Nanobody substitutions against an Actinoplanes GCN5-like N-acetyltransferase

A loop phenylalanine was the landmark of this site, with several residues of the nanobody's CDR3 gathered around it. It belonged to a GCN5-like N-acetyltransferase from an unclassified Actinoplanes. Every structure and outcome below came from computational prediction, and none from a lab measurement.

Target: MTSSEFDSVVDTAFADYLTARVAGGVIRQEDAAADIQQQRKQYLPDGVATEHMLLYIGEADGERIGWIWLALPGGANHPDTAWVYFVVVDDAHRGKGYGRGLMLAAERELVQRGVRRLGLNVFGANETAIRLYERLGYQVVTQQMTKPLIG

Starting nanobody: QVQLQESGGGLVQPGGSLRLSCAASGFTFSDYIMGWFRQAPGKEREFVAASRQAAGSTNYADSVKGRFTISTDNAKNTVYLQMNSLNSGDTAVYYCAAISPEYLYFPFVIGGIYWGQGTQVTVSS

Co-folded model of the target and the binder:
């Protein structure tokens, strides 16, 4: 992965998060560049070579279809569990089962590395993603639940 | 299944007005931050306006403040964007979004923003 490819996928990884923070009033739009640099510094201090971080491009028939970011156990990460930080299927390739394929490929890579457990967080309203992960064998460990008190 | 459907886009003259609508289903509307974003050709998607009902607040980009108004109708699960005093810089595809408040503070949650399909707004004479 070139420096340009790395910068592109990492900026994409935080783009939705940055979008949410601006909309929620946590940061201003003009502060977005500084916020993304802080996130990169926190989670990828050595860029693509950052210890315990795996960033892979997914390909089908020589075309990029998406990418995945995995945090391995150890170091500053969870000591026992790998985590899916991002999994993305590019818009042009959605609806073709590539999301499942990326997850299965990631699981095989982690098994070869001796990793015994893989976790992820998914929004509770995302029923399609939840059903995919259930079919792949993921089980709920914790849930965040809220109740509106005015209404 | 979360779904967002925008409507109300179209062609308008400079100085004119449009009202965009976004009908939401599959979630509790009042728990989410409902927002409008836009993307002009060759540019990145940018924030326009958001309503955070649980906090009783609205938030606007500086470029639209005073001209655009976001509002909601909880009975219809619909968010609106009233756009006044339109100019050529407002030409873009406008997207509705639903954002969980939890996503504001932790980046590693899959499916962090639900996007609509977009509606074209064109300001030309």
């Amino acid at each position: 992965m070139t420096s340009s490819e790395f910068d592109s996928v990492v900026d994409t990884a935080f783009a939705d998060y940055l979008t949410a923070r601006v909309a929620g009033g946590v940061i201003r739009q003009e502060d977005a560049a500084a916020d993304i640099q802080q996130q990169r510094k926190q989670y990828l201090p050595d860029g693509v070579a950052t210890e315990h971080m795996l960033l892979y491009i997914g390909e089908a028939d020589g075309e990029r279809i998406g990418w995945i970011w995995l945090a391995l156990p150890g170091g500053a990460n969870h000591p026992d569990t790998a985590w899916v930080y991002f999994v993305v299927v590019d818009d042009a390739h959605r609806g073709k089962g590539y999301g499942r394929g990326l997850m299965l490929a990631a699981e095989r890579e982690l098994v070869q590395r001796g990793v015994r457990r893989l976790g992820l967080n998914v929004f509770g309203a995302n029923e399609t993603a939840i059903r995919l992960y259930e079919r792949l064998g993921y089980q709920v460990v914790t849930q965040q639940m809220t109740k509106p008190l005015i209404g | 299944q979360v779904q967002l459907q925008e409507s109300g886009g179209g062609l308008v003259q400079p100085g004119g007005s449009l009202r965009l609508s976004c009908a939401a289903s599959g979630f509790t509307f009042s728990d989410y931050i409902m927002g409008w974003f836009r993307q002009a050709p060759g540019k990145e998607r940018e924030f326009v306006a958001a309503s955070r009902q649980a906090a009783g607040s609205t938030n606007y980009a500086d470029s639209v403040k005073g001209r655009f108004t976001i509002s909601t109708d909880n009975a219809k699960n619909t968010v609106y964007l009233q756009m006044n005093s339109l100019n050529s810089g407002d030409t873009a595809v406008y997207y509705c979004a639903a954002i969980s408040p939890e996503y504001l503070y932790f980046p590693f949650v899959i499916g962090g923003i639900y996007w609509g399909q977009g509606t074209q707004v064109t300001v030309s004479s």

Numbering is sequential along each chain, with no antibody scheme. Substitutions were always in the binder, and each round was built on and compared with the reference, the best design up to then.

Round 1. The substitutions were p.Leu104Met and p.Ile110Ala in CDR3. Leu104 lay against target Ala20, Gly24 and Val26. Ile110 nestled among target Val87, Leu120, Val122 and Tyr133, its backbone hydrogen-bonded to those of Asn121 and Phe123. The variant was predicted to bind worse. Met104 kept the packing but lost a backbone bond to target Tyr17, while Ala110 gave up both pocket and backbone pairing, probably the greater loss.

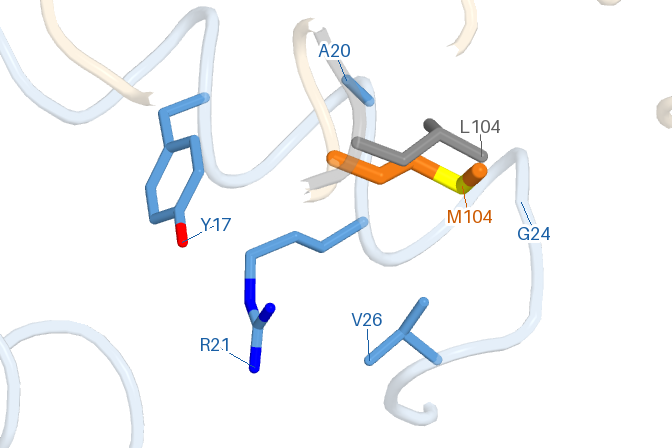
p.Leu104Met, with the old side chain gray, the new one orange, and target Tyr17, Ala20, Arg21, Gly24 and Val26 blue. Each close-up shows one of several predicted models, with close polar atoms joined by dashes; the text follows the consensus of the predictions, so the two can differ.

Round 2. Next came p.Ser100Asp and p.Val109Ile in CDR3. Both old residues touched target Phe123, and Val109 also met target Asn121 and Val122. The modelled binder held about as before, so the reference stayed. The contacts were unchanged, suggesting that the added charge and carbon found nothing new to engage.

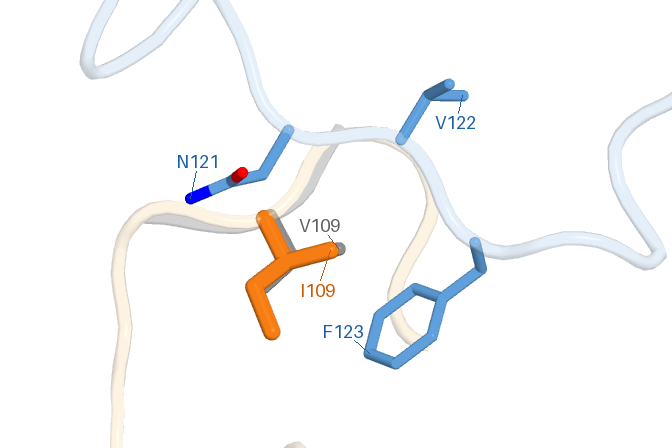
p.Val109Ile beside target Asn121, Val122 and Phe123.

Round 3. p.Leu104Ile and p.Ile110Tyr revisited the leucine beside target Ala20 and the isoleucine beside target Tyr133. Predicted affinity trailed the reference's. Ile104 packed similarly but lost its backbone bond to target Tyr17. Tyr110 hydrogen-bonded to target Arg94 and abandoned the pocket and backbone pairing, perhaps because its ring fitted poorly.

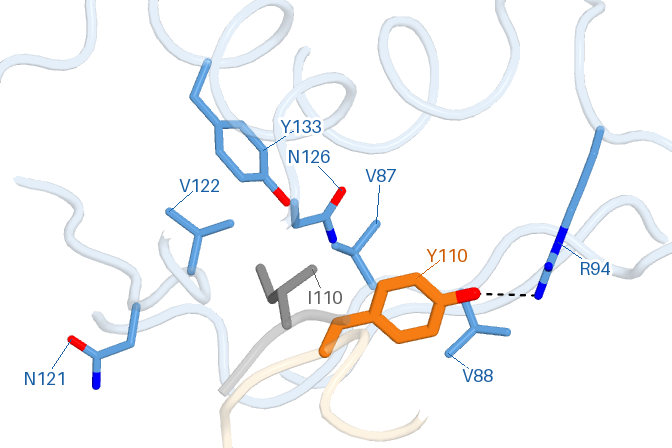
p.Ile110Tyr with target Val87, Arg94, Val122 and Tyr133.

Round 4. p.Ile33Val in CDR1 accompanied p.Arg52Gly in CDR2. Both old residues only grazed the target around Gly24. The pair seemed to diminish predicted affinity. No reliable pose emerged, so contacts could not explain why.

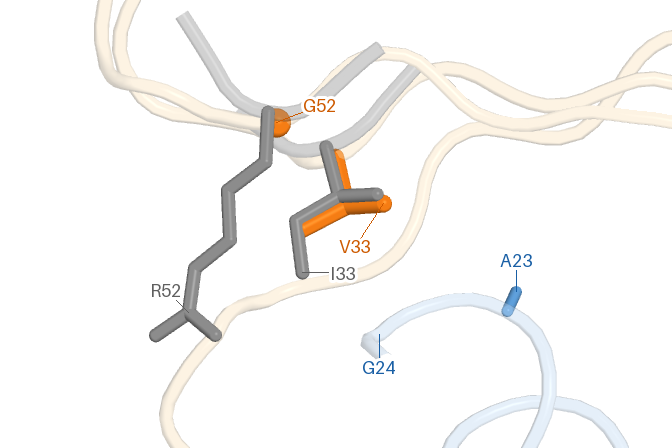
p.Ile33Val and p.Arg52Gly near target Ala23 and Gly24.

Round 5. The binder was altered by p.Leu104Met and p.Ile110Val, again at its contacts with target Ala20 and Tyr133. Its computed grip loosened. Met104 behaved as before. Val110 kept the backbone pairing but fell short of target Leu120 and Tyr133, suggesting that reach mattered, although contacts elsewhere also disappeared.

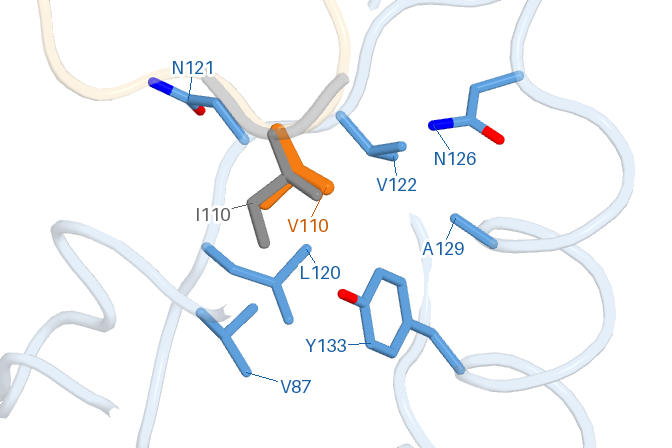
p.Ile110Val with target Val87, Leu120, Val122 and Tyr133.

Round 6. p.Glu102Asp and p.Ile110Gln replaced a CDR3 glutamate that skimmed target Phe123 and Gln144, and the pocket isoleucine. The predicted interaction strengthened, and this became the reference. Asp102 rested on target Phe123 and hydrogen-bonded to Gln144. Gln110 kept the backbone pairing, touched target Val122 and hydrogen-bonded to Tyr133. An amide plausibly suited a greasy pocket containing a tyrosine hydroxyl, but either substitution could have supplied the gain.

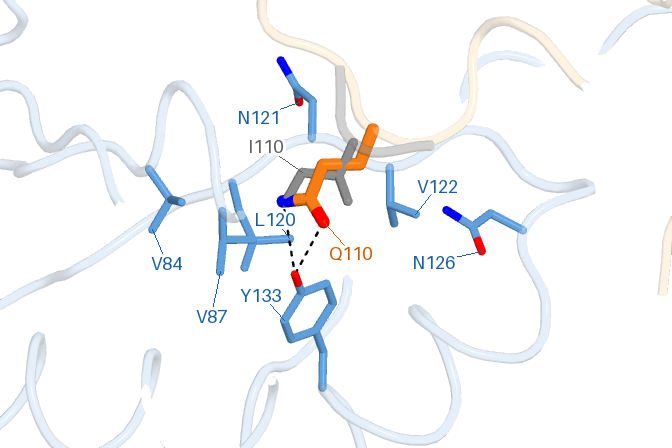
p.Ile110Gln with target Asn121, Val122 and Tyr133.

Round 7. p.Ser100His came with p.Phe108Glu, also in CDR3. Ser100 touched target Phe123, and Phe108 sat among target Phe14, Tyr43, Trp69, Tyr85 and Phe86. The variant was predicted to bind better and became the reference. His100 stayed on target Phe123, while Glu108 hydrogen-bonded to target Tyr43 and leaned on Tyr85. A polar partner may have suited those tyrosines, though the contacts explained little, since aromatic packing and several hydrogen bonds elsewhere were lost.

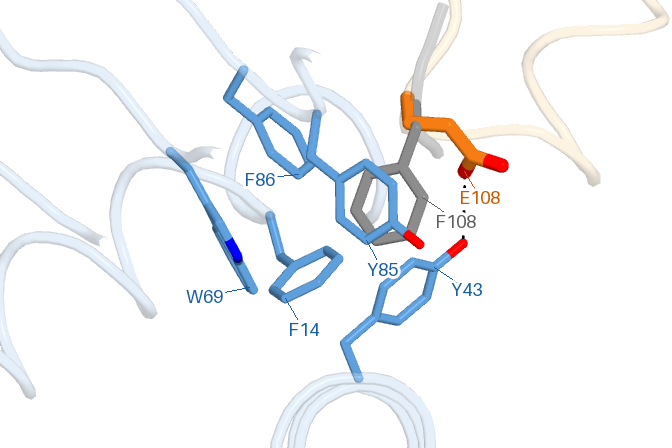
p.Phe108Glu among target Phe14, Tyr43, Trp69, Tyr85 and Phe86.

Round 8. p.Val109Ile and p.Gln110Ser changed the valine along target Asn121 to Phe123 and the glutamine bonded to target Tyr133. The modelled binder held far more loosely. Ile109 kept valine's contacts, while Ser110 retained only the backbone pairing. Serine was probably too short to reach the target tyrosine.

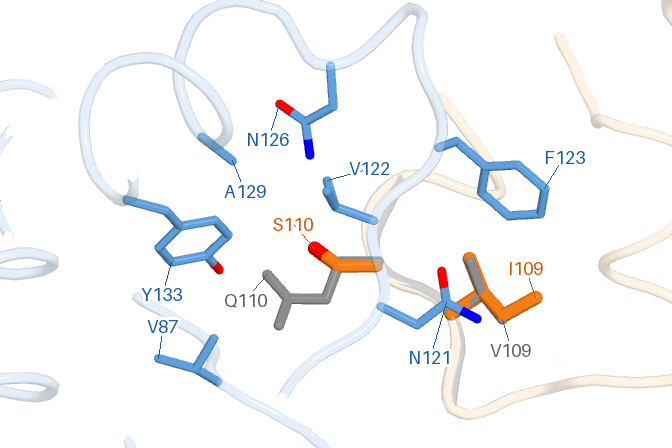
p.Gln110Ser and p.Val109Ile with target Asn121, Val122, Phe123 and Tyr133.

Round 9. p.Glu108Phe and p.Gln110Tyr replaced the hydrogen-bond partners of target Tyr43 and Tyr133. Predicted affinity fell far behind the reference's. Phe108 recovered its aromatic neighbours, and Tyr110 kept the backbone pairing and bonded to the backbone of target Val87. These apparently failed to compensate for the lost bonds to both target tyrosines.

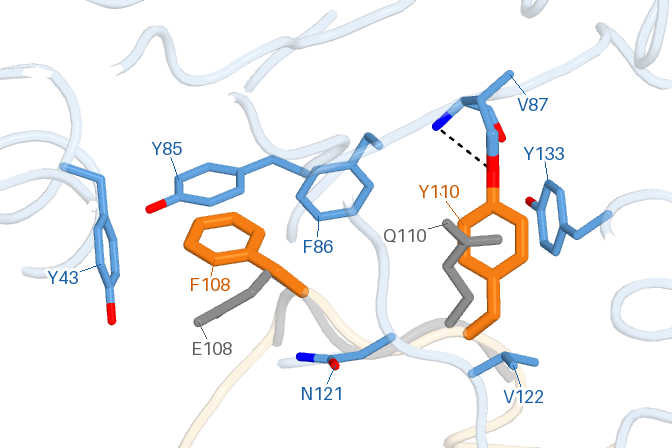
p.Gln110Tyr and p.Glu108Phe with target Tyr43, Tyr85, Val87 and Tyr133.

Round 10. p.Pro107Leu joined p.Gln110Leu. Pro107, in CDR3, lay against target Phe14, Tyr17 and Tyr43, and Gln110 engaged target Tyr133. The pair seemed to diminish predicted affinity greatly. Leu107 added contact with target Trp69, while Leu110 touched target Phe86, Asn121 and Val122 but missed Tyr133. Losing the amide, proline's rigidity or both could have been responsible.

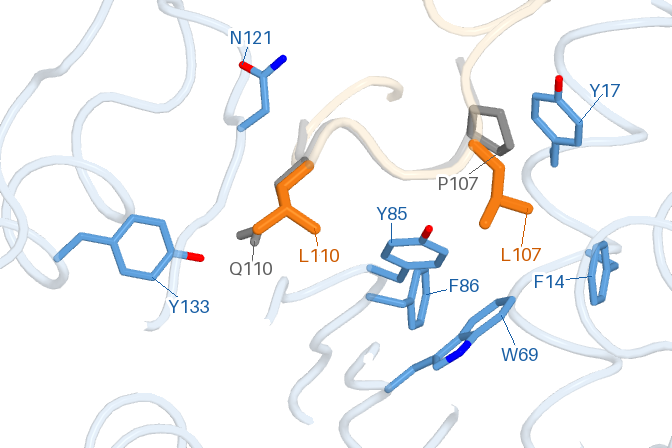
p.Gln110Leu and p.Pro107Leu with target Phe14, Tyr17, Trp69, Phe86 and Tyr133.

Round 11. CDR3 was altered by p.Tyr103His and p.Phe106Trp. Tyr103 spanned target Asp16, Tyr17, Ala20 and Phe123, bonding to the Tyr17 backbone, whereas Phe106 merely brushed target Tyr17. The computed grip loosened sharply. His103 kept only packing against target Tyr17 and Ala20, Trp106 gained nothing, and binder Asp102 lost its bond to target Gln144. The smaller ring at 103 probably could not bridge the target's helix and loop.

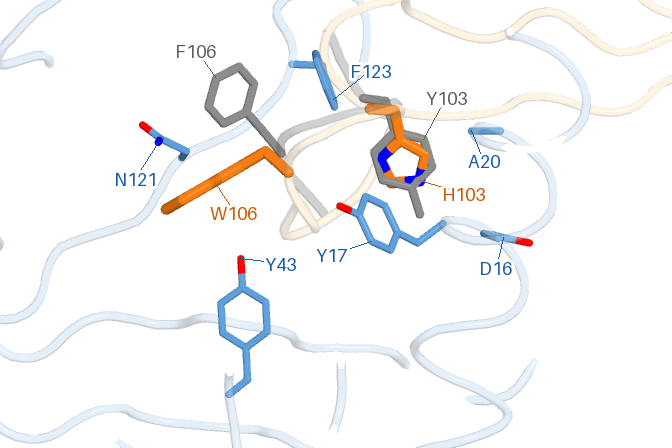
p.Tyr103His and p.Phe106Trp with target Asp16, Tyr17, Ala20 and Phe123.

Round 12. p.Pro107Gly and p.Gln110Tyr replaced the proline against target Tyr17 and Tyr43 and the glutamine against target Tyr133. The predicted interaction weakened greatly. The binder could not be placed with confidence, so a floppier loop and an ill-fitting ring remained guesses.

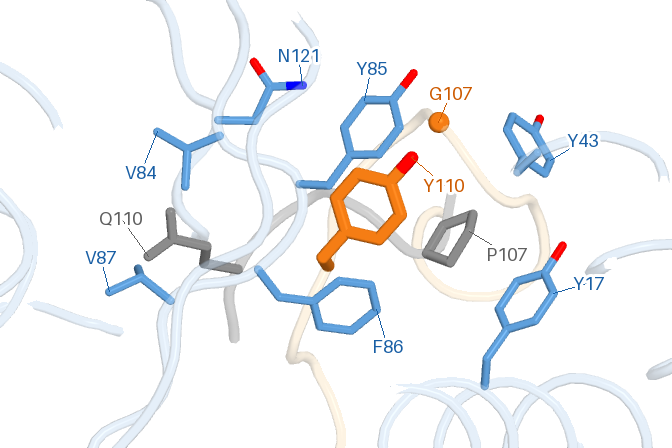
p.Gln110Tyr and p.Pro107Gly with target Tyr17, Tyr43, Val87 and Asn121.

Round 13. p.Tyr32Ile in CDR1 came with p.Gly112Val in CDR3. The old residues scarcely reached target Ala125 and Phe123, respectively. The variant was predicted to bind far worse. There was no dependable pose to explain it, though either residue might have supported loop shape, and glycine allows backbone angles that valine resists.

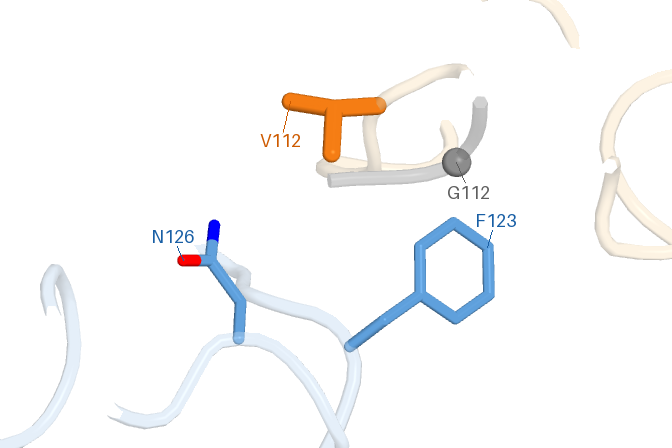
p.Gly112Val, laid onto the reference pose, near target Phe123 and Asn126.

Round 14. p.Asp102Ser and p.Glu108Phe changed the residues bonded to target Gln144 and Tyr43. Expected affinity trailed the reference's. Ser102 still touched target Phe123 and Phe108 rejoined the aromatic cluster, but both hydrogen bonds vanished, which likely outweighed others regained elsewhere.

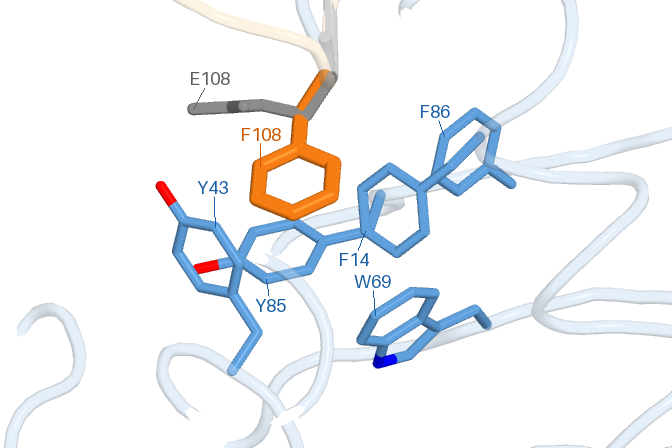
p.Glu108Phe among target Phe14, Tyr43, Trp69, Tyr85 and Phe86.

Round 15. p.Glu108Thr accompanied p.Val109Tyr. Glu108 engaged target Tyr43 and Tyr85, and Val109 ran along target Asn121 to Phe123. The pair seemed to enhance predicted affinity and was kept. Thr108 packed against target Tyr43, Tyr85 and Phe86 without glutamate's hydrogen bond, and Tyr109 lay against target Asn121 and Phe123. Removing a charge from aromatic surroundings may have helped, as may setting a ring beside the target phenylalanine.

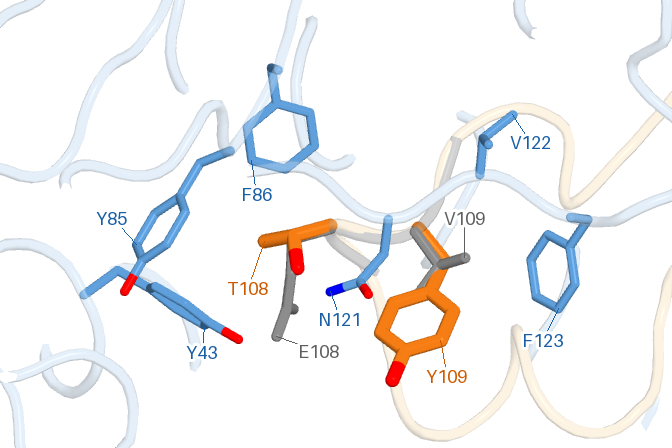
p.Glu108Thr and p.Val109Tyr with target Tyr43, Tyr85, Phe86, Asn121 and Phe123.

The best design came from round 15 and carried p.Ser100His, p.Glu102Asp, p.Phe108Thr, p.Val109Tyr and p.Ile110Gln. It was predicted to bind far better than the start, with a confidently modelled interface.

Final nanobody: QVQLQESGGGLVQPGGSLRLSCAASGFTFSDYIMGWFRQAPGKEREFVAASRQAAGSTNYADSVKGRFTISTDNAKNTVYLQMNSLNSGDTAVYYCAAIHPDYLYFPTYQGGIYWGQGTQVTVSS

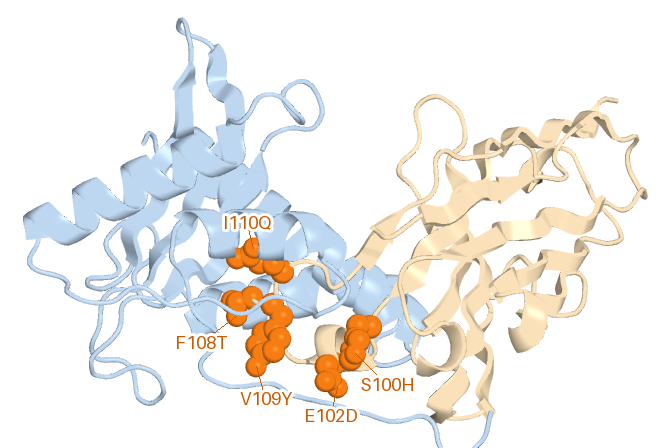
The final complex, with the target pale blue, the binder pale orange and side chains differing from the start as orange spheres.

The predictions favored a CDR3 that paired its backbone with target Asn121 and Phe123 and placed glutamine at 110, within hydrogen-bonding reach of target Tyr133. They also favored aspartate at 102 facing target Gln144, a small uncharged side chain at 108 among the aromatics, and rings at 100 and 109 beside target Phe123. Binder Tyr103, Leu104 and Pro107 held the target's helical face, while framework Phe37, Phe47 and Trp115 covered target Thr19, Val22 and Ala23.

The predictions disfavored any residue at 110 that missed target Tyr133, restoring phenylalanine at 108, and replacing binder Tyr103, Leu104 or Pro107. Even the binder's lightly contacting Tyr32, Ile33, Arg52 and Gly112 looked risky to change. Because substitutions always came in pairs, each preference at a single position remained an inference.